The target is the copper resistance protein NlpE from a member of the Sphingomonadales; the best-known NlpE, from *E. coli*, is an outer-membrane lipoprotein linked to sensing stress at the cell surface.

Target sequence: MRLPATVSLITLAALAACQQAPTEPTAPVEPAATTAATAATPAPDGAHNSRNSVDWAGRYIGTLPCASCPGIDTVLTLADNGTYTLEETYREQAEGTMAPVTGKFTWSADGSIITLDDAADGAAYKVGEGQLSRLGEGGAEVTGAMARDYVLTKQG

The site centers on an exposed loop running from Pro65 to Pro70. On one side of it lie Tyr90, Gln93, Glu95 and Asp121, a stretch rich in polar and acidic groups. On the other lie Arg134, Glu137 and a greasier patch formed by Gly136, Ala140, Val142, Met146 and Tyr150.

The binder is a small helical protein of 86 residues.

Starting binder: SFAQMFARVIEKIALRFIGVPISYLRRFMRENRERFEELFRRFMERERRRGELSEKEIERRAEELLAARFEKLFEEFLRRVLREAQ

A model of the two together, with the target as the first chain:
């Protein structure tokens, strides 16, 4: 009569049977991507500049003053990739509709002004909420009652 | 053509003097258009006679001449008009 030293047996086998895969595939549902938009700091007085805080990309329309004609119907389209399309029509002039101009624009260091490249003769605009204000040479701003005459308004 | 070139010159000057009522620039243009057209015509004739430049290059230089002369005379016009308004 012998007890097998089976020690039996396989308490080991039971342990082997307990080898479950670390099965929890990570459910990497990270709401941080979605909630980051809601938990992100609201811009706290935040619009230090228009580049960072204004929905500036889009199509802007207005009629700018014209010394040689009743007005310049202007459409300026800004793309997120830093390109523009400028369309100008000189009212009541033969051949007053100019060929569309495309090019690149740059931001001022403080993020408030865009300047079109040489294709548009370096035209500069101050960027505001839903509007662009045409600047003169050296960044000169129009003040007083005439300032509204130099504004392009964002469409839509 | 002179008309197109002159329009480009005028609008460039308008941006240089942004904030001045556009009526002053319109008045100056109206009073001086004939003078600038004659300047353009004489310059084009002279350069064509010389035969040293292409038509395109002559026109480019004419535009530069008109722009420089227009700016100078418009500054003088503004000083006079503003002095008279005092």
């Amino acid at each position: 009569m012998r007890l097998p030293a089976t020690v039996s047996l396989i308490t080991l086998a039971a342990l082997a049977a307990c080898q479950q895969a670390p099965t929890e595939p990570t459910a990497p549902v990270e709401p941080a991507a979605t909630t980051a938009a809601t938990a992100a700091t609201p811009a706290p007085d935040g619009a230090h500049n228009s580049r960072n805080s204004v929905d500036w990309a889009g199509r802007y329309i207005g009629t700018l003053p014209c010394a040689s004609c009743p007005g310049i119907d202007t459409v300026l389209t800004l793309a997120d990739n830093g390109t523009y399309t400028l369309e100008e029509t000189y009212r009541e002039q033969a051949e007053g509709t100019m060929a569309p101009v495309t090019g690149k624009f740059t931001w001022s260091a403080d993020g408030s002004i865009i300047t079109l490249d040489d294709a548009a003769d370096g035209a500069a605009y101050k960027v505001g909420e839903g509007q662009l204000s045409r600047l003169g040479e050296g960044g000169a701003e129009v003040t007083g009652a005439m300032a509204r005459d130099y504004v392009l308004t964002k469409q839509g | 053509s002179f008309a197109q070139m002159f329009a480009r010159v005028i609008e460039k000057i308008a941006l240089r003097f942004i904030g001045v009522p556009i009526s002053y620039l319109r008045r100056f243009m109206r009073e001086n258009r004939e003078r600038f057209e004659e300047l353009f015509r004489r310059f084009m004739e002279r350069e064509r006679r010389r035969g040293e430049l292409s038509e395109k290059e002559i026109e480019r230089r004419a535009e530069e001449l008109l722009a420089a002369r227009f700016e100078k005379l418009f500054e003088e016009f503004l000083r006079r008009v503003l002095r008279e308004a005092q």

Its first two helices, and the short loop joining them, covered the site. Glu11 and Arg26 held the target's 65–70 loop, Arg16 paired with Glu137, and Ile18 sat in the greasy patch. Each mutant below was built on the reference, meaning the best design so far. Structures and outcomes alike come from a computer model judging predicted interfaces, and nothing was measured in a laboratory.

## Mutant 1: L15Q/R16K/V20Y

The first substitutions were L15Q and R16K on helix 1 and V20Y in the loop after it. Curator note: with all three in place, the binder plausibly bound the target about as well as the reference, which stayed unchanged. Leu15 had packed on the target's Arg134 and shared a backbone hydrogen bond with Glu137; Gln15 made only light contacts there. Lys16 also sat more loosely against Glu137 than Arg16 had. Lysine keeps the positive charge, which may be why the swap was tolerated. Residue 20 only grazed Met146 either way.

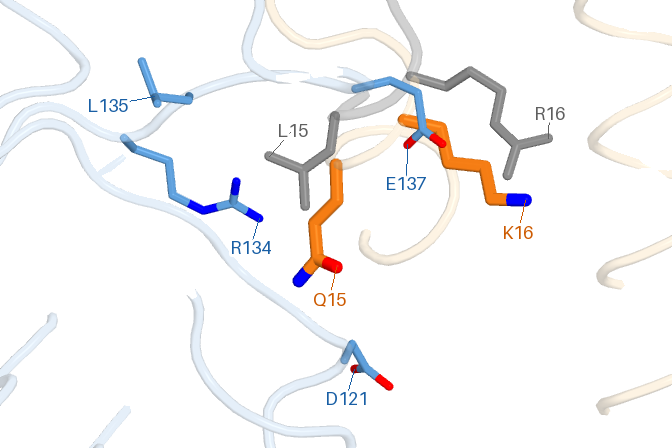
L15Q and R16K near the target's Asp121, Arg134 and Glu137, with the old side chains in gray, the new ones in orange and the target in blue. The close-ups each come from a single predicted structure, whose polar contacts are dashed; only those that persist from model to model count as bonds in the text.

## Mutant 2: I18W/P21F/M29D

This mutant changed two loop residues, I18W and P21F, and one on helix 2, M29D. Within the binder, the combined change was predicted to decrease affinity for the target by a large margin, so the reference stood. Ile18 had packed against Gly136, Ala140, Val142 and Tyr150, Pro21 against Met146, and Met29 against Ala67 and Ser68. The model found no placement of the mutant it could trust. One likely contributor is M29D, which put a charge where a greasy side chain had been packing.

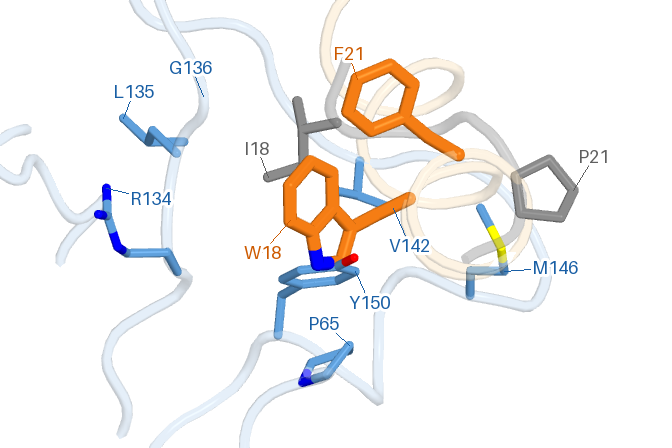
I18W and P21F laid onto the earlier design's pose, near the target's Gly136, Val142, Met146 and Tyr150.

## Mutant 3: Q4E/P21F

Here Q4E, near the start of helix 1, was joined by P21F in the loop. For Q4E/P21F, the model expected binding to fall far below the reference, which was kept. Gln4 had only brushed the target's Glu95, while Pro21 had packed on Met146. Neither new side chain could be placed reliably. Glu4 would bring a negative charge toward Glu95, and that repulsion may have hurt, though P21F could equally be to blame.

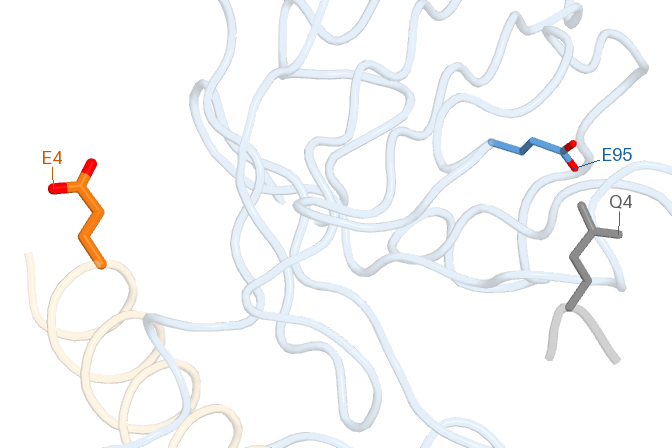
Q4E laid onto the earlier design's pose, near the target's Glu95.

## Mutant 4: I18L/G19Y/R26M

Two neighboring loop substitutions, I18L and G19Y, came with R26M on helix 2. The model predicted a binder far less sticky toward the target, and the reference did not change. Ile18 had filled the greasy patch, Gly19 had lightly touched Val142 and Met146, and Arg26 had hydrogen-bonded to the backbone of Cys66 and Cys69 while packing on Ala67. The mutant had no dependable pose, so the contacts cannot say which substitution mattered most.

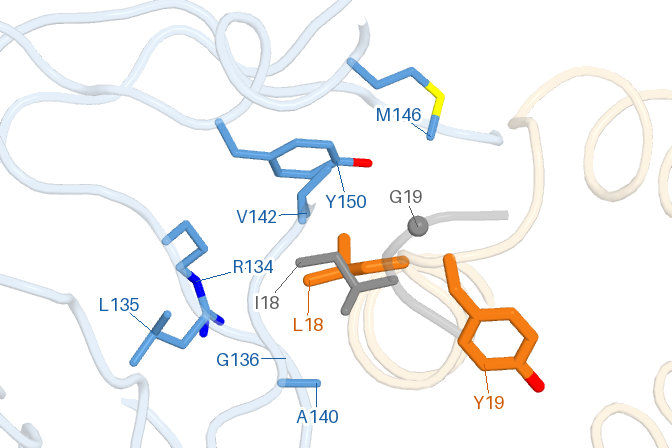
I18L and G19Y laid onto the earlier design's pose, near the target's Gly136, Ala140, Val142, Met146 and Tyr150.

## Mutant 5: Q4R/I18N

Q4R on helix 1 was paired with I18N in the loop. Curator note: with Q4R/I18N in place, the binder plausibly bound the target worse, a plain loss rather than a drastic one, and the reference held its place. Gln4 had made slight contact with Glu95, and Ile18 had packed in the patch around Val142 and Tyr150. No reliable pose emerged. Asparagine is polar and so probably a poor match for that greasy patch.

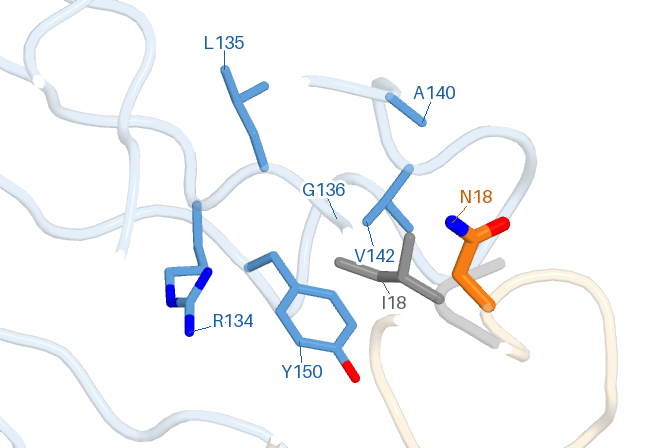
I18N near the target's Gly136, Ala140, Val142 and Tyr150.

## Mutant 6: A7V/E11K/R16Y

All three substitutions, A7V, E11K and R16Y, fell on helix 1. Within the binder, the combined change was predicted to decrease affinity for the target greatly, leaving the reference as it was. Ala7 had lightly touched Ser68. Glu11 had done far more, packing on Cys66, Ala67, Ile72 and Tyr90 and hydrogen-bonding to Ala67 and Ser68. Arg16 had formed a salt bridge with Glu137. The model could not place the mutant with confidence. Reversing the charge at position 11 probably disrupted its hold on the loop, but R16Y also removed a charged partner.

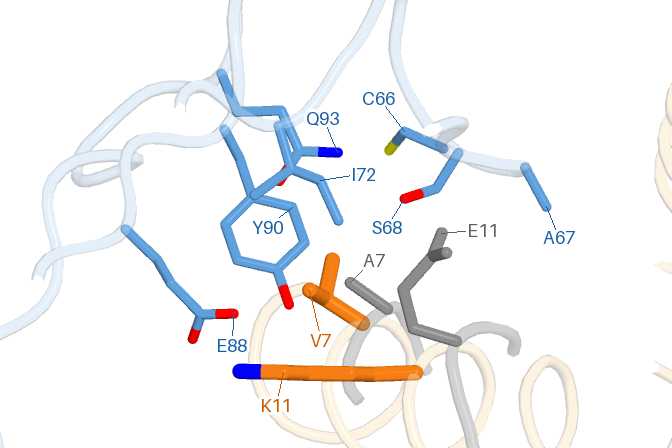
A7V and E11K laid onto the earlier design's pose, near the target's Cys66, Ala67, Ser68, Ile72 and Tyr90.

## Mutant 7: I22W/R26I

These two substitutions, I22W and R26I, sat on helix 2 over the target's 65–70 loop. For I22W/R26I, the model expected binding to hold at about the reference's level, so nothing was carried forward. Trp22 kept the packing on Cys66 and Ala67 and added Pro65. Ile26 lost Arg26's hydrogen bonds to the loop and only skimmed Ala67. The binder also shifted: Leu15 gained contact with Tyr150, while Ile10 and Met29 let go of Ala67, and Ile18 of Tyr150. The larger aromatic surface of Trp22 may have offset the lost hydrogen bonds.

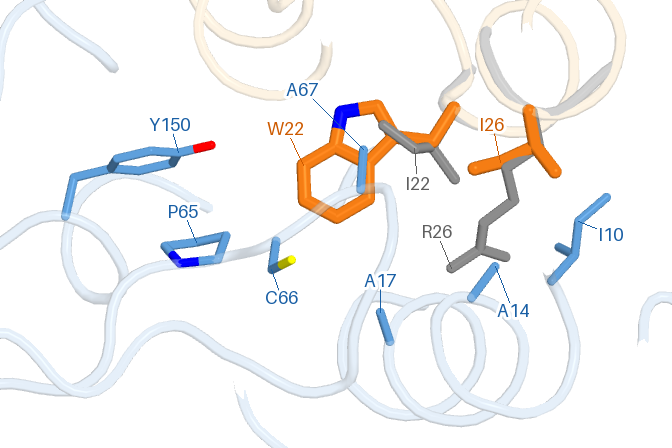
I22W and R26I, with the old binder laid onto the new pose, near the target's Pro65, Cys66, Ala67 and Tyr150.

## Mutant 8: G19D/L25H

G19D lay in the loop between the helices, and L25H on helix 2. The model predicted a binder far stickier toward the target, and this mutant became the new reference, carrying both substitutions. At the changed positions little was different: Asp19 still grazed Met146, and His25 still packed on Ala67 as Leu25 had. Around them, Ile22 gained Pro65, Arg26 exchanged the Cys69 backbone for that of Pro70, and Arg33 hydrogen-bonded to the Ser68 backbone. Ile10 and Leu15 lost packing. The gain may reflect this resettling, but the contacts do not fully explain its size or divide the credit.

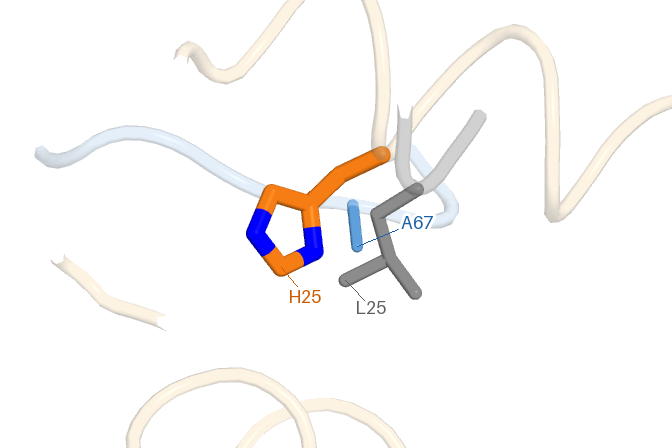
L25H near the target's Ala67.

## Mutant 9: S1D/R16Y/R33Y

From the new reference, this mutant combined S1D at the front end, R16Y on helix 1 and R33Y on helix 2. Curator note: with these in place, the binder plausibly bound the target far worse, and the reference remained. Ser1 had hydrogen-bonded to Glu95, Arg16 had paired with Glu137, and Arg33 had reached the Ser68 backbone. None of the replacements had a trustworthy position. Asp1 would set a negative charge near Glu95, a plausible source of repulsion, though all three contacts were at risk.

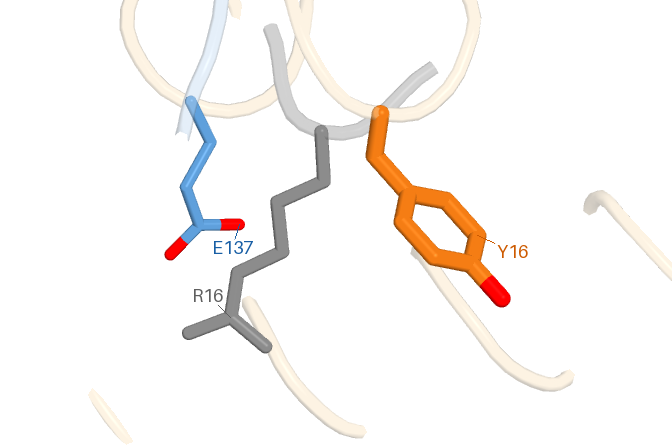
R16Y laid onto the earlier design's pose, near the target's Glu137.

## Mutant 10: A7L/K12R/R26Q

A7L and K12R were on helix 1, R26Q on helix 2. Within the binder, the combined change was predicted to increase affinity for the target, a clear step, and all three substitutions joined G19D and L25H in the reference. Ala7 had packed on Tyr90 alone; Leu7 also reached Gln93 and Met98. Arg12 kept Lys12's salt bridge with Asp121. Gln26 still hydrogen-bonded to the Cys66 backbone, now with Cys69 in place of Pro70. Leucine's larger greasy surface may have helped, but the three were never separated. One blemish was the binder's Glu59, now close to the like-charged Asp121.

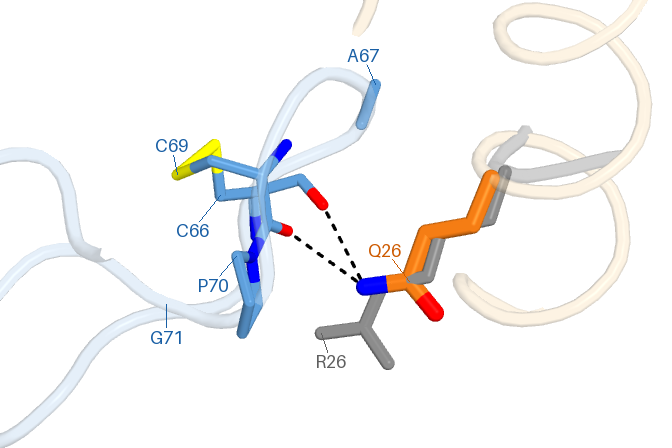
R26Q near the target's Cys66, Ala67, Cys69 and Pro70.

## Mutant 11: P21R/Q26K

P21R changed the loop and Q26K changed helix 2. For P21R/Q26K, the model expected binding to hold, level with the reference, which was kept. Arg21 still packed on Met146. Lys26 kept the hydrogen bonds to the Cys66 and Cys69 backbone and added one to Pro70, while Leu15 lost its backbone hydrogen bond with Glu137. The gain and the loss may simply have balanced.

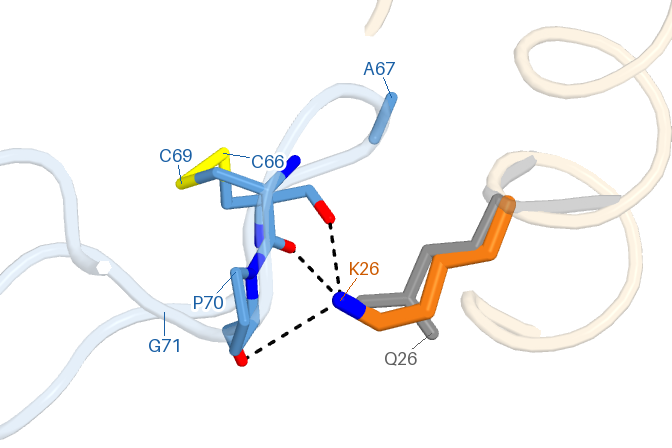
Q26K, with the old binder laid onto the new pose, near the target's Cys66, Ala67, Cys69 and Pro70.

## Mutant 12: Q4E/R8F

Both substitutions, Q4E and R8F, were on helix 1. The model predicted a binder far less sticky toward the target, so neither was kept. In the reference, Gln4 hydrogen-bonded to the backbone of Glu95 and Thr97 and packed on Met98; Glu4 lost all of that and sat close to Glu95. Phe8 kept only a light touch on Asp121. Ser1 lost its bond to Glu95, and Leu7 its packing on Gln93 and Met98, despite small gains by Ile10 and Leu15. Repulsion between Glu4 and Glu95 is a likely cause, with R8F a possible accomplice.

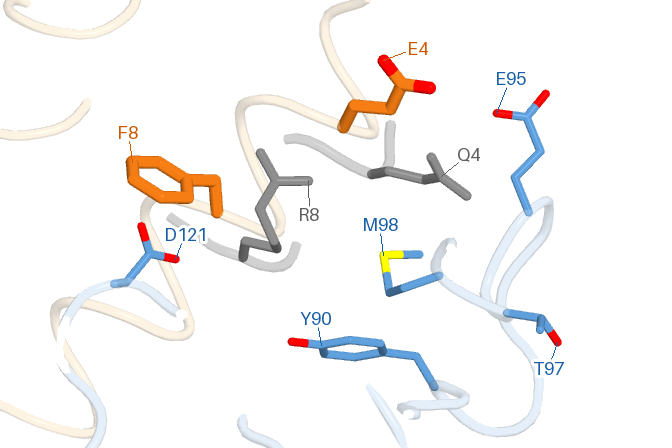
Q4E and R8F near the target's Tyr90, Glu95, Thr97, Met98 and Asp121.

## Mutant 13: R16H/P21A/R33K

R16H on helix 1, P21A in the loop and R33K on helix 2 made up this mutant. Curator note: with them in place, the binder plausibly bound the target far worse, and the reference carried on. Arg16 had been paired with Glu137, Pro21 packed on Met146, and Arg33 hydrogen-bonded to Gln93 and the Ser68 backbone. The mutant's pose was too uncertain to read. Histidine is often uncharged near neutral pH, so it may have been a weaker partner for Glu137.

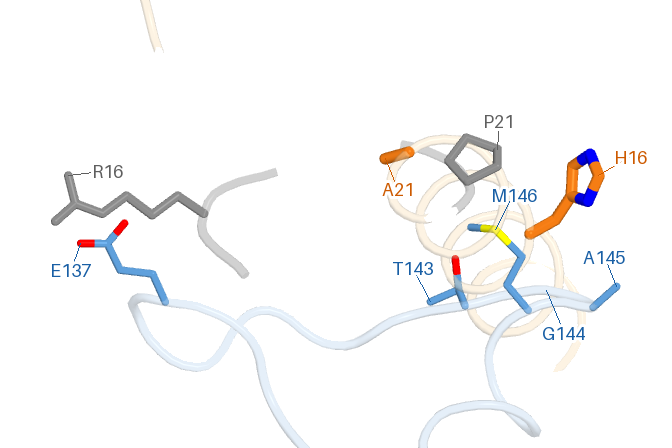
R16H and P21A laid onto the earlier design's pose, near the target's Glu137 and Met146.

## Mutant 14: A14Y/Q26V

A14Y was on helix 1, facing Q26V on helix 2. Within the binder, the combined change was predicted to decrease affinity for the target sharply, and the reference was retained. Tyr14 actually gained contacts, packing on Pro65, Ala67 and Tyr150 and hydrogen-bonding to Tyr150. Val26, however, lost Gln26's hydrogen bonds to the loop, and Glu11 lost its packing on Cys66 and Ala67 and its bond to the Ser68 backbone. The bulk of Tyr14 may have pushed Glu11 off its place.

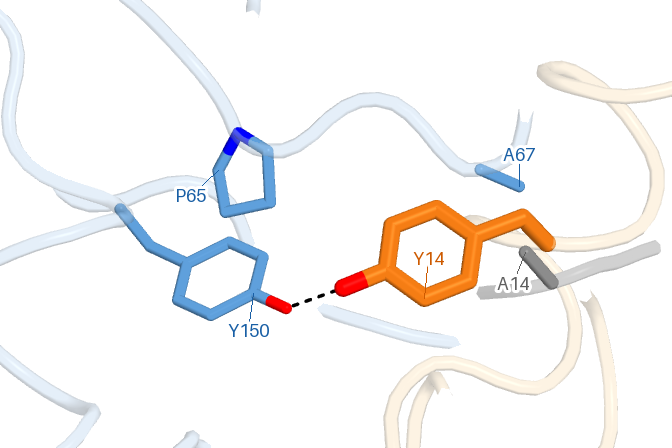
A14Y near the target's Pro65, Ala67 and Tyr150.

## Mutant 15: S1F/D19R

S1F altered the front end and D19R the loop between the helices. For S1F/D19R, the model expected binding to hold, about even with the reference, which did not change. Phe1 still hydrogen-bonded to Glu95, now through its own backbone. Arg19 gained a hydrogen bond to the Glu141 backbone. Meanwhile Leu15 lost its backbone bond with Glu137, and Arg16 its salt bridge there. The new contact at Glu141 may have made up for those losses.

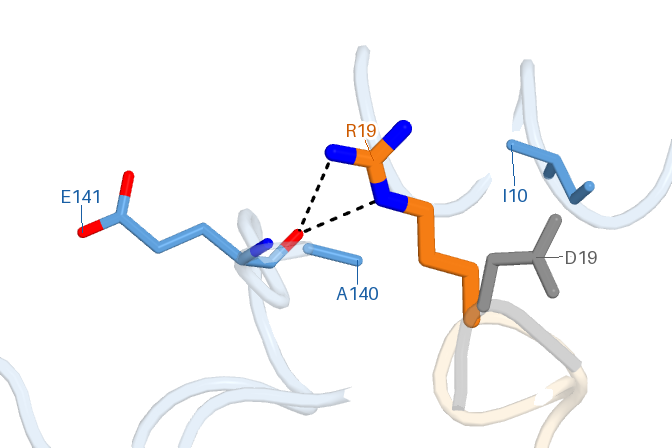
D19R, with the old binder laid onto the new pose, near the target's Ala140 and Glu141.

## Mutant 16: E11R/I18L/K56R

This mutant joined E11R on helix 1, I18L in the loop and K56R on helix 3. The model predicted a binder far less sticky toward the target, and the reference stayed put. Arg11 formed salt bridges with Glu88 and Asp121 but gave up Glu11's grip on the 65–70 loop and came close to the like-charged Arg134. Leu18 kept Ile18's contacts, whereas Arg56 lost Lys56's salt bridge with Asp121. Gln26 and Arg33 each lost a hydrogen bond to the loop. The new charge pairs probably did not repay the lost hold on the loop.

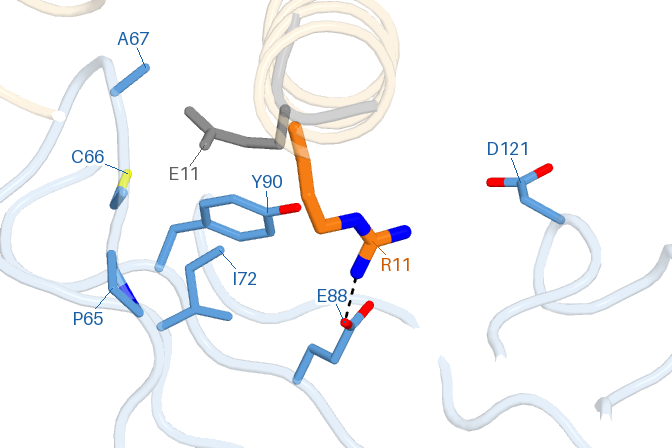
E11R near the target's Cys66, Ala67, Glu88, Tyr90 and Asp121.

## Mutant 17: L7F/R12Y/M29Q

L7F and R12Y were on helix 1, M29Q on helix 2. Curator note: with these in place, the binder plausibly bound the target far worse, and the reference was kept. Phe7 still packed on Tyr90 and Gln93 but exchanged Met98 for Gly96. Tyr12 had no steady contact, and Gln29 packed on Ser68 instead of Ala67. Glu11 also lost contacts with Cys66 and Ala67. Tyrosine normally carries no charge to pair with Asp121, which may account for part of the loss.

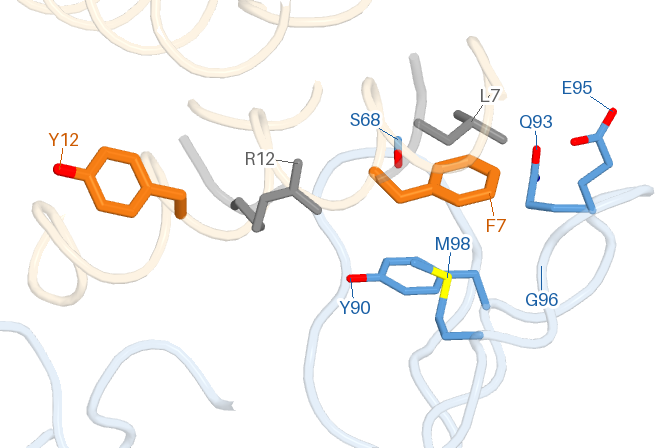
L7F and R12Y, with the old binder laid onto the new pose, near the target's Tyr90, Gln93, Gly96 and Met98.

## Mutant 18: I22F/H25I/Q26I

I22F, H25I and Q26I were all on helix 2, over the 65–70 loop. Within the binder, the combined change was predicted to decrease affinity for the target by a wide margin, and none was adopted. Ile22 had packed on Pro65, Cys66 and Ala67, His25 on Ala67, and Gln26 had hydrogen-bonded to the loop's backbone. The model had no firm pose for the replacements. Isoleucine cannot make those side-chain hydrogen bonds, yet R26I had been tolerated beside I22W, so the cause remains open.

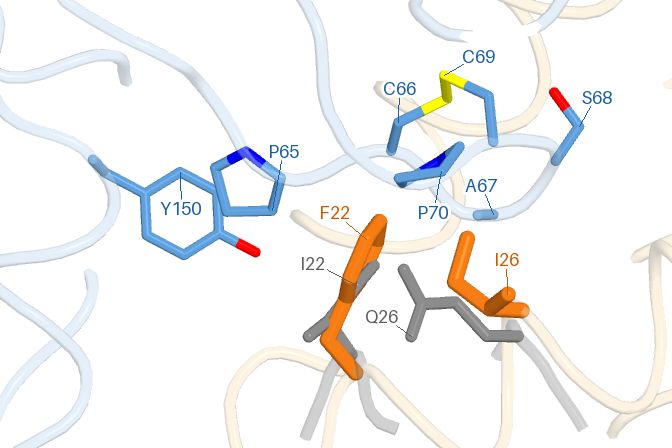
I22F and Q26I laid onto the earlier design's pose, near the target's Pro65, Cys66, Ala67, Cys69 and Pro70.

## The final design

The best design was the reference set by the tenth mutant, carrying A7L, K12R, G19D, L25H and R26Q. It was predicted to bind far better than the starting binder.

Final binder: SFAQMFLRVIERIALRFIDVPISYHQRFMRENRERFEELFRRFMERERRRGELSEKEIERRAEELLAARFEKLFEEFLRRVLREAQ

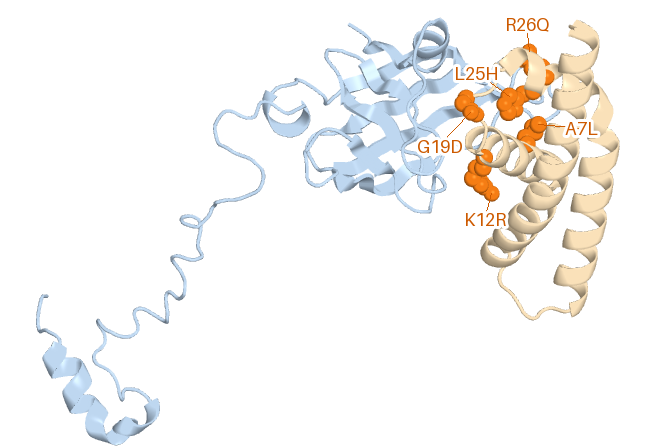
The whole final complex, with the target in pale blue, the binder in pale orange and the side chains that differ from the start as orange spheres.

## What this target wants from a binder

The predictions favor a binder that grips the 65–70 loop from two helices. On helix 1, Glu11 was the anchor, and both mutants that reversed its charge fell far behind, though each carried other changes. On helix 2, position 26 did well with a side chain able to hydrogen-bond to the loop's backbone: Gln was in the best design and Lys matched it. Greasy replacements there gave mixed results, one level and the others far worse. Ile22 and His25 completed the packing, and polar replacements for Met29 appeared only in losing mutants.

Around the loop, charge and size both seemed to count. Near Glu95, an uncharged Gln4 looks safest: Glu4 lost badly twice, and Arg4 also lost, in company with I18N. Arg12 and Lys56 suit the acidic Asp121. A positive charge at position 16 suits Glu137; Lys was tolerated, while Tyr and His appeared only in failures. Leu7 offers a greasy surface to Tyr90, Gln93 and Met98, and Arg33 is worth keeping for its hydrogen bonds.

Ile18 fits the patch beside Val142 and Tyr150, and every mutant that replaced it lost, even when Leu kept the same contacts. Positions 1, 19 and 21 were more forgiving, though not of every change. The things to avoid are negative charge near Glu95, lost hydrogen bonds to the loop, and bulk that may crowd Glu11. Because substitutions were nearly always tested together, these are leanings of the model, not proven rules for single residues.